A binder for this site on purine nucleoside phosphorylase from Saccharospirillaceae faces a mixed chemical problem. The surface is built mostly from loops, where charged side chains and exposed backbone groups lie among aromatic and aliphatic ones. Covering nonpolar surface is generally favorable, but any polar group stripped of its water needs a new partner.

The target sequence: MSFEYANWPLPDNVRAGWSDRIGGVSEGPFHGLNLGRHVADKPEHVALNRQHLAEQLLGRPSIAWLNQTHSTVVTEASQADSSKSQDASYSTDTKHACCVMTADCLPVFFWQHDGNKVAVAHAGWRGLADGILAETMAVFDQPEKVSCGIGPAISQANFQVGEDVIDAFSSWPEYRNFFRAQSQVGKYLADLPGLAKDQLLRLGASSVYLSELCSFDDATRFYSYRRDGVTGRMANLIWRVDESAG

The starting design, a 73-residue minibinder: VPTPEELIRSGNFQEFARFLGRQNRARRREILERARGSSGLSPEARELLRAQMLDLDDDGDDDEERRRRRRQD

Modelled complex:
């Protein structure tokens, strides 16, 4: 079993965390607990792995799997629909877990301090530049009563990008603070966690917590597209538990 | 040894993925672009290639081959 609960100051009725690749039945480039269906793994292995994950979750919520396309579309977890582009979900019930899958992209968690609304967003550089975090924050009435967290993702040291990426952020205030020029002309190391934290704070989030885990650096725990190319996916989940289910 | 195009057309997605995983990023892009442009793809193959291209495009690394091709336009 390979699900790490976040050690952030969550409300008592909120759980958040992420899977890693340990365990599961997938083989080859997907070795371990692959949860992504779109990566050419065997459907029956993904189904077994998803079942193994679901059995680990306190309260046994129904996991809202999304069809992530780097969009800015946010859905209610109960309305998740694999036929539509959806890159974030939110929930106010205790029956559904909000879920995004990653292999380097940012999983960004949102929780209202009273524990009554939660969300998670999938933010690669394209979704981040296009405003997925703003769209996700917009489902909360009072951003100052929302805290955020960033789960395992690719670190700046490992995320070399080209001109396309830095140009996408050129209208962001002081965007150059989040890119380090490399000796190779036109190449930069991009600090996506830093960009995301800056966006969330400007959107009014009360606090932003970082896991400080790099998906690229820890090949024994995490799938990384940048490191391995075709590979599996981790799940990043946030959900509410029924206080009477104790 | 089957080509990547033959693997994807025949629905041999695991073997296609294994082949892709052994390639550097420039070769992965070349293979995906060529496969996506071929005829006779099943709906499942088209969806797999679309998903793989989404991952590659969001990677954000402007490799020399892609930059060279764009300048030739």
């Amino acid at each position: 079993m390979s699900f790490e609960y976040a050690n952030w100051p969550l409300p008592d009725n909120v759980r958040a965390g992420w899977s890693d690749r340990i365990g599961g039945v997938s083989e080859g480039p997907f070795h371990g607990l692959n949860l992504g269906r779109h990566v050419a793994d065997k459907p029956e292995h993904v189904a077994l792995n998803r079942q193994h994950l679901a059995e680990q979750l306190l309260g046994r919520p129904s996991i809202a799997w999304l069809n992530q396309t780097h969009s800015t579309v946010v859905t209610e977890a109960s309305q998740a629909d694999s036929s539509k582009s959806q890159d974030a979900s939110y929930s106010t019930d205790t029956k559904h877990a909000c879920c995004v899958m990653t292999a380097d992209c940012l999983p960004v968690f949102f929780w209202q301090h009273d524990g009554n609304k939660v969300a998670v967003a999938h933010a690669g550089w394209r979704g981040l530049a296009d405003g997925i975090l703003a769209e996700t924050m917009a489902v909360f009435d009072q951003p100052e009563k929302v805290s955020c967290g960033i789960g395992p993702a690719i670190s700046q040291a490992n995320f070399q990008v080209g001109e396309d990426v830095i140009d996408a952020f050129s209208s962001w205030p002081e965007y150059r603070n989040f890119f380090r020029a490399q000796s190779q002309v036109g190449k930069y190391l991009a600090d996506l966690p830093g960009l995301a934290k800056d966006q969330l704070l400007r959107l009014g989030a009360s606090s932003v917590y970082l896991s400080e885990l790099c998906s690229f650096d820890d090949a024994t725990r995490f799938y990384s597209y940048r490191r391995d190319g075709v590979t599996g996916r981790m799940a990043n989940l946030i959900w509410r538990v029924d206080e009477s289910a104790g | 040894v089957p080509t990547p195009e033959e693997l994807i057309r025949s629905g041999n997605f695991q073997e296609f993925a294994r082949f892709l995983g052994r390639q550097n990023r420039a070769r992965r892009r070349e293979i995906l672009e060529r496969a996506r442009g071929s005829s006779g793809l099943s709906p499942e193959a088209r969806e797999l290639l679309r998903a793989q291209m989404l991952d590659l495009d969001d990677d954000g690394d402007d490799d020399e081959e892609r930059r060279r091709r764009r300048r030739q336009d």

All structures and binding effects here are computed rather than measured, each outcome being a judgment of how good a predicted interface looks.

At the start, the binder's helix 2 lies against target P29, F30, A40 and V230. Helix 4 runs past target H38, H70 and Y225, with binder D55 and D59 forming salt bridges to target R233 and R226, respectively. The loop that follows reaches target G162 and K187. Every mutation is in the binder, and each variant is made from and compared with the current lead, initially this starting design.

With A17V+L56I+D59K, predicted affinity falls sharply. In the current lead, A17 on helix 2 rests against target F30 and V230, while on helix 4, L56 grazes target Y225 and D59 pairs with target R226. The variant cannot be placed reliably, so its contacts are unknown. Reversing a charge beside an arginine is a plausible culprit, though the three mutations are not separated here.

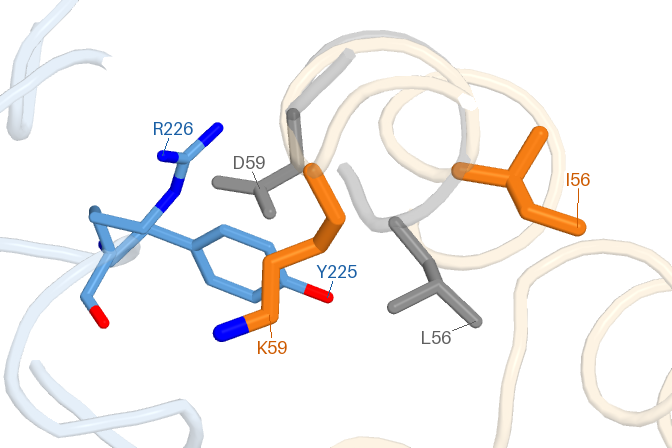
D59K and L56I beside target Y225 and R226, with old side chains in gray, new ones in orange and target residues in blue. Each close-up shows one of several predicted models, with close polar atoms joined by dashes; the text goes by what most predictions agree on, which may be fewer bonds.

A17R+R25K brings a large fall in predicted affinity. No trustworthy binding geometry emerges. R25K keeps a positive charge on helix 3, where R25 lies near target R226. A17R is more drastic, putting a long, charged side chain where a methyl group meets target F30 and V230. That mismatch could explain the loss, but it remains an inference.

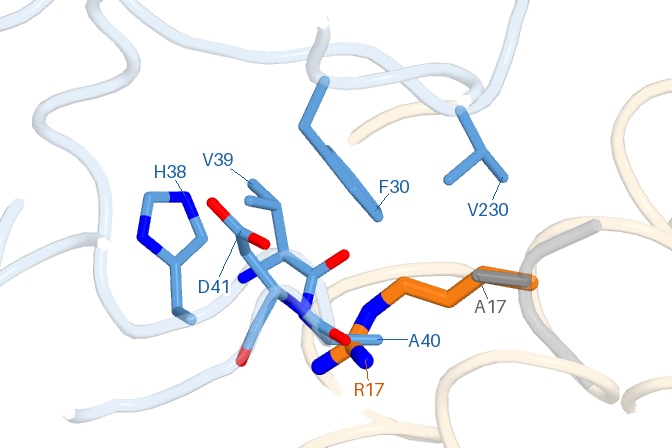
A17R, with the variant laid onto the earlier design's pose, among target F30, H38, V39, A40, D41 and V230.

For D59L+G60K+D62N, predicted affinity falls steeply. The binder's position is again uncertain. Leucine cannot keep the salt bridge from D59 to target R226, and lysine replaces a loop glycine whose backbone hydrogen-bonds to that of target G162. Neutralizing D62 might ease repulsion from target D164, but any such benefit is swamped.

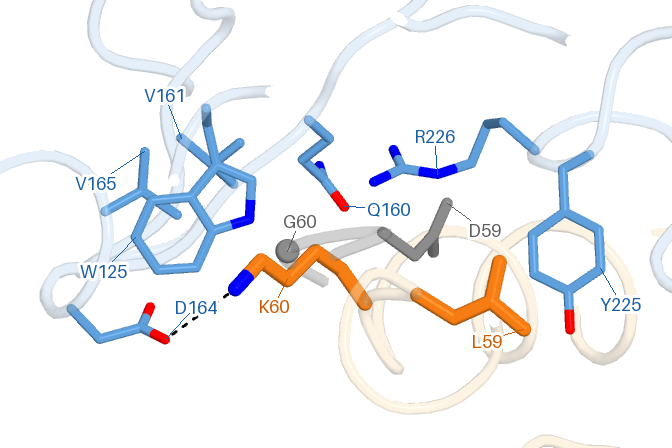
D59L and G60K with target W125, Q160, V161, D164, V165, Y225 and R226.

R28H leaves predicted affinity about the same. On helix 3, R28 only skims target Y225 and G229, and histidine finds no lasting partner. Binder R25 also stops approaching the like-charged target R226, without evident gain. Position 28 seems peripheral, and the mutation is not kept.

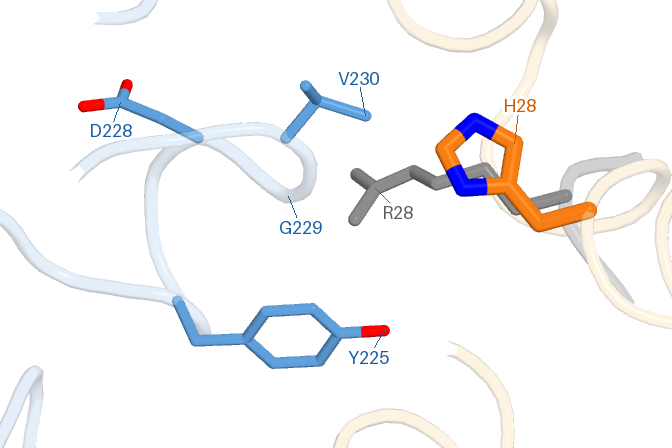
R28H near target Y225, D228, G229 and V230.

Under G60Q+D61N, predicted affinity falls. The loop loses its backbone hydrogen bond to target G162, and Q60 merely brushes target D164. N61 leans on target V161, whereas D61 forms a salt bridge with target K187. Glycine allows backbone angles that other residues find costly, so loop shape may matter here, as may the lost charge.

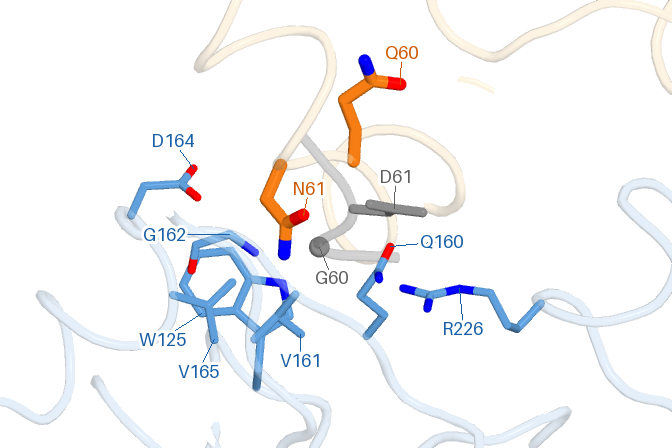
G60Q and D61N among target residues including Q160, V161, G162 and D164.

The variant E64D shows no real change in predicted affinity. E64, on helix 5, has only a glancing contact with target Q184, and the shorter aspartate has no consistent one. Little appears to be at stake, and the starting design remains the current lead.

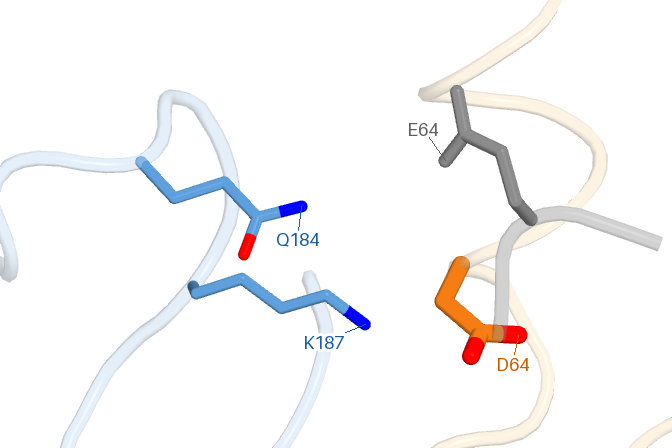
E64D with target Q184 and K187.

With D58E, predicted affinity rises. Near the end of helix 4, D58 lies against target H70 and uses its backbone to hydrogen-bond with target W125. Glutamate keeps both contacts, settles against target G124, W125 and R126, and adds hydrogen bonds to H70 and the backbone of W125 and R126, plus a salt bridge to R126. The charge is unchanged, so the gain probably comes from reach: an extra methylene delivers the carboxylate to partners that can satisfy it. This variant becomes the current lead.

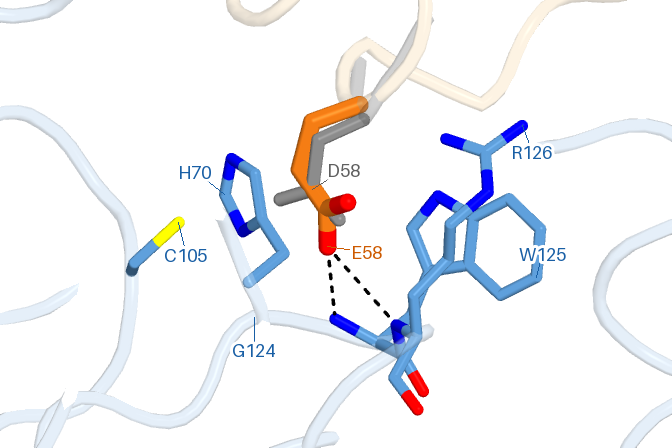
D58E among target H70, C105, G124, W125 and R126.

A51V+E58N holds predicted affinity roughly level. On helix 4, valine meets target H38 much as alanine does. N58 gives up the salt bridge and the bonds to the target's backbone, but stays against H70 and hydrogen-bonds to R126. A neutral polar link to that arginine may therefore suffice, unless the valine is masking a loss. The current lead keeps A51 and E58.

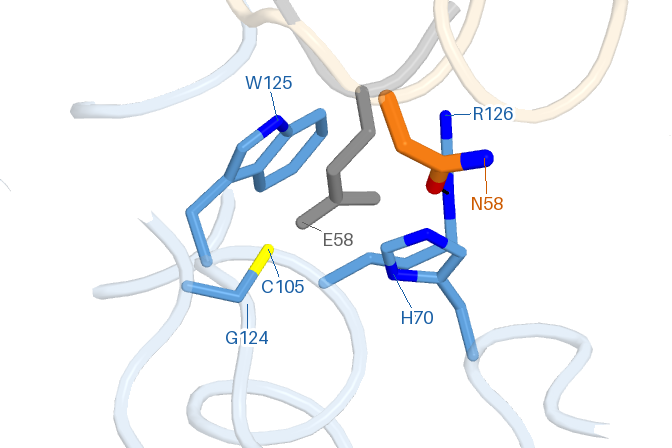
E58N beside target H70, C105, G124, W125 and R126.

When A17Q is made alone, predicted affinity falls. Glutamine trades alanine's contact with target F30 for target A40 and V230, and hydrogen-bonds to the backbone of V39. Its neighbors change too: binder Q14 leaves target D41 and K42 for the backbone of A40, and binder L20 loses target V230. The new hydrogen bonds apparently do not repay the disturbance along helix 2.

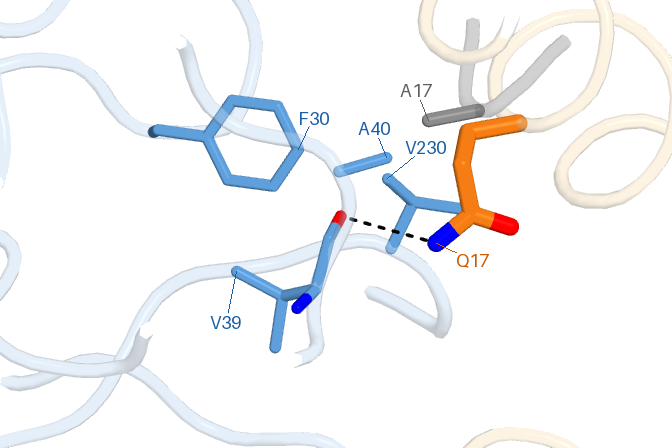
A17Q with target F30, V39, A40 and V230.

E47V+D55I makes predicted affinity fall a long way. The variant has no dependable placement. Both positions are on helix 4, but E47 hardly reaches target H38, whereas D55 lies against target Y225 and pairs with R233. Isoleucine offers that arginine neither charge nor a side-chain hydrogen bond, making D55I the likelier cause.

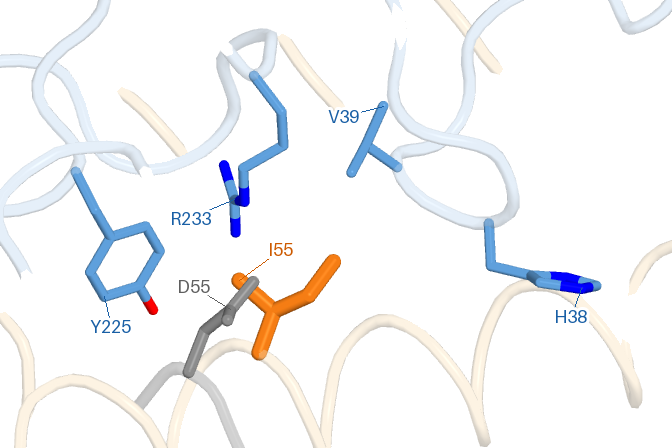
D55I near target H38, V39, Y225 and R233.

With D59K on its own, predicted affinity falls heavily. The salt bridge to target R226 disappears, and the lysine, lying against target C105 and Y225, brings its positive charge close to R233. The binder shifts, breaking the links from its G60 to target G162 and from its D61 to target K187. This mutation is thus enough for a large loss, most likely because an arginine-lined site favors an acid.

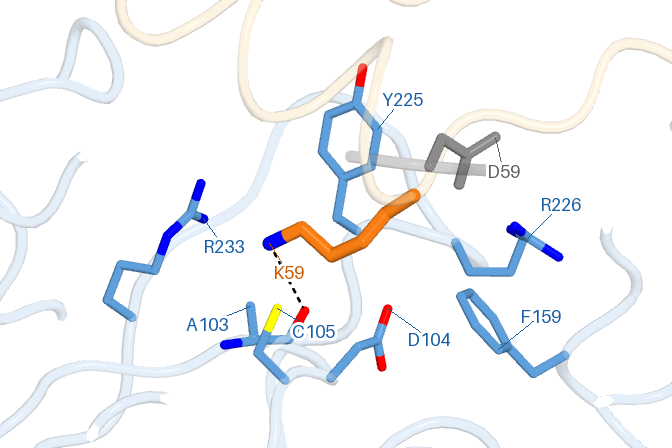
D59K among target residues including C105, Y225, R226 and R233.

For D55Y+G60H+R66Y, the result is a severe fall in predicted affinity. The modelled complex is too uncertain to show new contacts. R66, on helix 5, only grazes target E163 and D164 in the current lead, so suspicion rests on removing the D55 salt bridge to target R233 and replacing the glycine bonded to target G162. Their shares cannot be told apart.

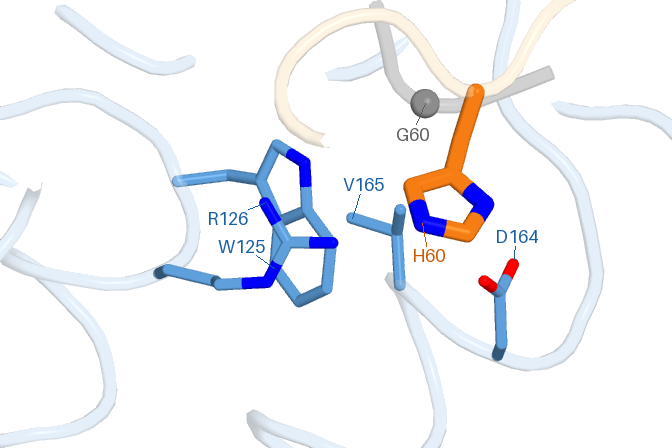
G60H with target W125, R126, D164 and V165.

Q14Y produces a rise in predicted affinity. On helix 2, glutamine hydrogen-bonds to target D41 and touches K42. Tyrosine spreads across target F30, D41 and K42 and hydrogen-bonds to the backbone of E27. A broad ring with a polar tip seems to suit this partly aromatic, partly polar patch, even though binder F13, A17 and L48 lose contacts with target A40, F30 and V39, respectively. Y14 joins E58 in the current lead.

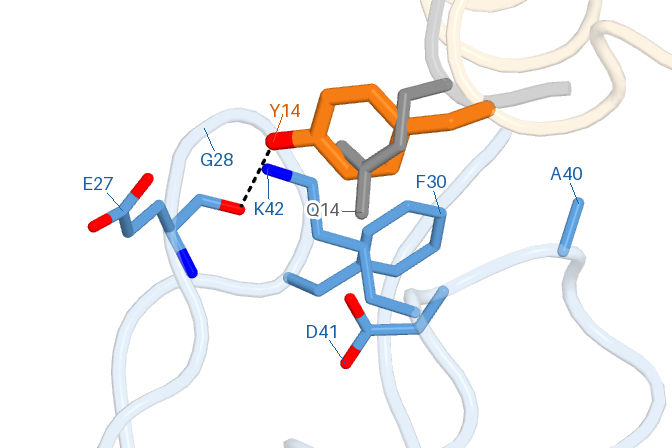
Q14Y among target E27, G28, F30, A40, D41 and K42.

With R18V+L56F, predicted affinity rises. Valine sits against target P29 as arginine does, and phenylalanine, like leucine, only skims target Y225. Elsewhere, binder A17 regains target F30, while binder D61 loses a hydrogen bond to target Q160. A compact nonpolar residue may suit the proline ring, but the contacts do not clearly explain the gain. Both mutations are carried forward.

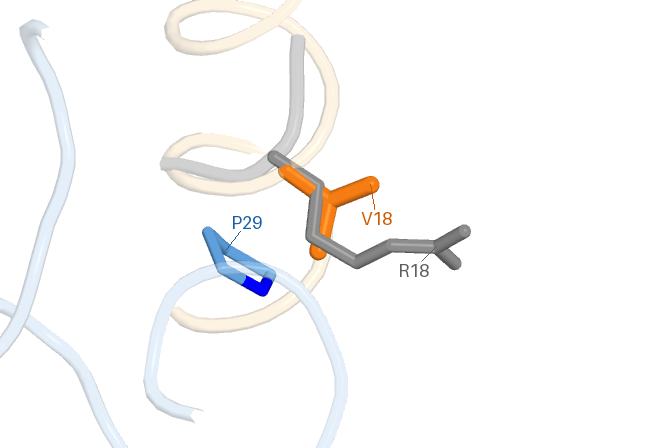
R18V beside target P29.

A17L+E58A+R67V causes a steep fall in predicted affinity. L17 keeps target F30 and adds V230, and position 67 has no stable partner before or after. A58 retains contact with target H70 and its own backbone bond to W125, but the whole carboxylate network is gone, and binder D57 loses a backbone hydrogen bond to target R126. E58A is the most plausible cause, although a cost from leucine cannot be excluded.

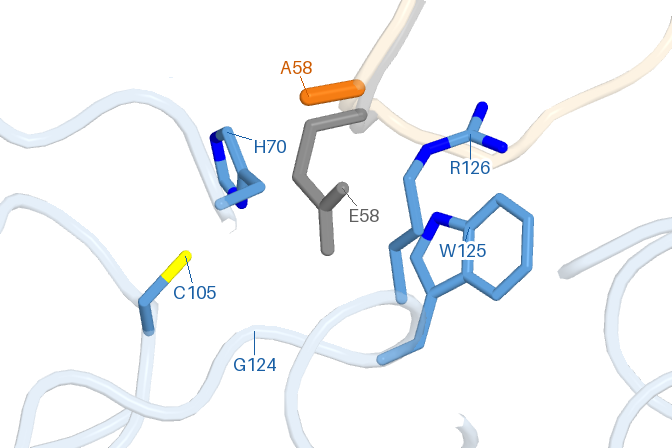
E58A with target H70, C105, G124, W125 and R126.

After V18L+L54E+R67A, predicted affinity is essentially unchanged. L18 still covers target P29, and position 67 stays free of the target. On helix 4, E54 exchanges leucine's contact with target T69 for faint ones with Q68, T69 and H70. Binder Y14 also loses its hydrogen bond to target E27, hinting that its ring matters more than its hydroxyl. The variant is set aside.

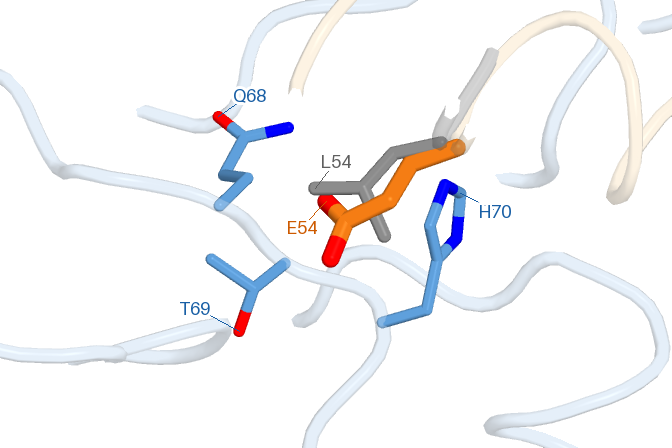
L54E near target Q68, T69 and H70.

For A17M+G21A+L54R, predicted affinity rises. Methionine moves the contact at position 17 from target F30 to V230. One turn along helix 2, G21 scarcely reaches target D228 and V230, while alanine rests on both P29 and V230. R54 keeps the contact with target T69. Binder Q52 and D55 gain hydrogen bonds to target H38, although binder Y14, L20 and D57 lose their links to target E27, V230 and R126, respectively. Better nonpolar packing around P29 and V230 is a reasonable reading, but no single mutation can take the credit. All three enter the current lead.

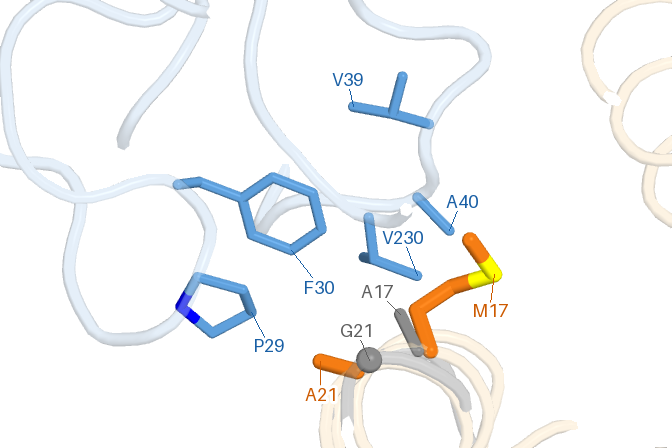
A17M and G21A among target P29, F30, V39, A40 and V230.

A51S+D62N+D73N makes no appreciable difference to predicted affinity. Serine, like alanine, is only just in reach of target H38, and position 73 has no persistent contact either way. N62 gives up aspartate's contact with target G162 and its backbone hydrogen bond to K187, and instead brushes D164. Binder R66 gains contact with that same target aspartate, while binder D63 brings a like charge near it. These changes may be minor or may cancel, and none of the mutations is kept.

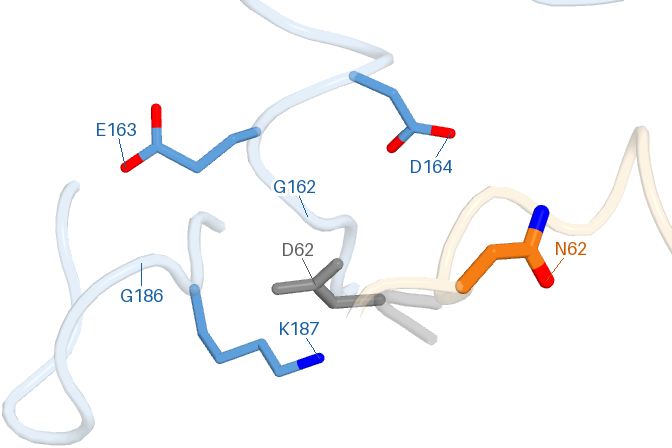
D62N with target G162, E163, D164, G186 and K187.

The best design overall carries Q14Y+A17M+R18V+G21A+L54R+L56F+D58E. Its interface is modelled with confidence, and its predicted affinity is far above that of the starting design.

Its sequence: VPTPEELIRSGNFYEFMVFLARQNRARRREILERARGSSGLSPEARELLRAQMRDFDEDGDDDEERRRRRRQD

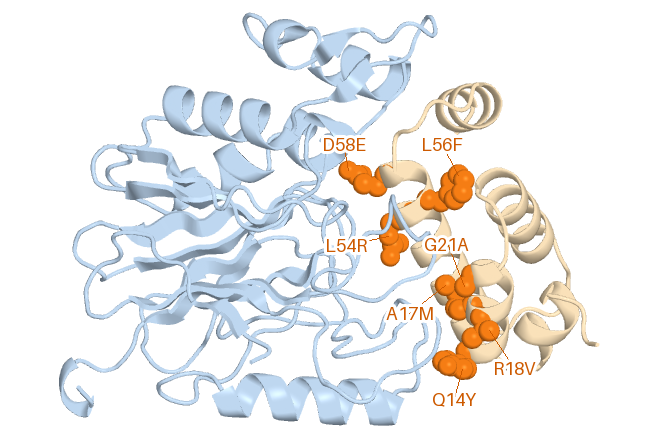
The whole final complex, with the target in pale blue, the binder in pale orange and side chains that differ from the start as orange spheres.

Above all, the predictions favor an acidic stretch on binder helix 4 that meets the target's arginines: D55 with R233, E58 with R126 and D59 with R226. Single mutations support this at positions 58 and 59, while the case for D55 rests on combined ones. Position 58 seems to need a polar side chain that engages target R126. Glutamate does better than aspartate, and asparagine holds level in combination with A51V. In the adjoining binder loop, the favored arrangement keeps G60 against the backbone of target G162 and D61 paired with target K187.

On binder helix 2, the predictions favor tyrosine at 14 against target F30, D41 and K42, and nonpolar side chains facing target P29 and V230: methionine at 17, valine or leucine at 18, and alanine at 21, though those three positions improve only in combinations. Binder positions 28, 51, 54, 64 and 73 appear more tolerant. The changes to avoid are a positive charge at 59 and glutamine at 17 and, on less direct evidence, arginine at 17, nonpolar or aromatic replacements for the three arginine-facing acids, and a bulky residue in place of G60.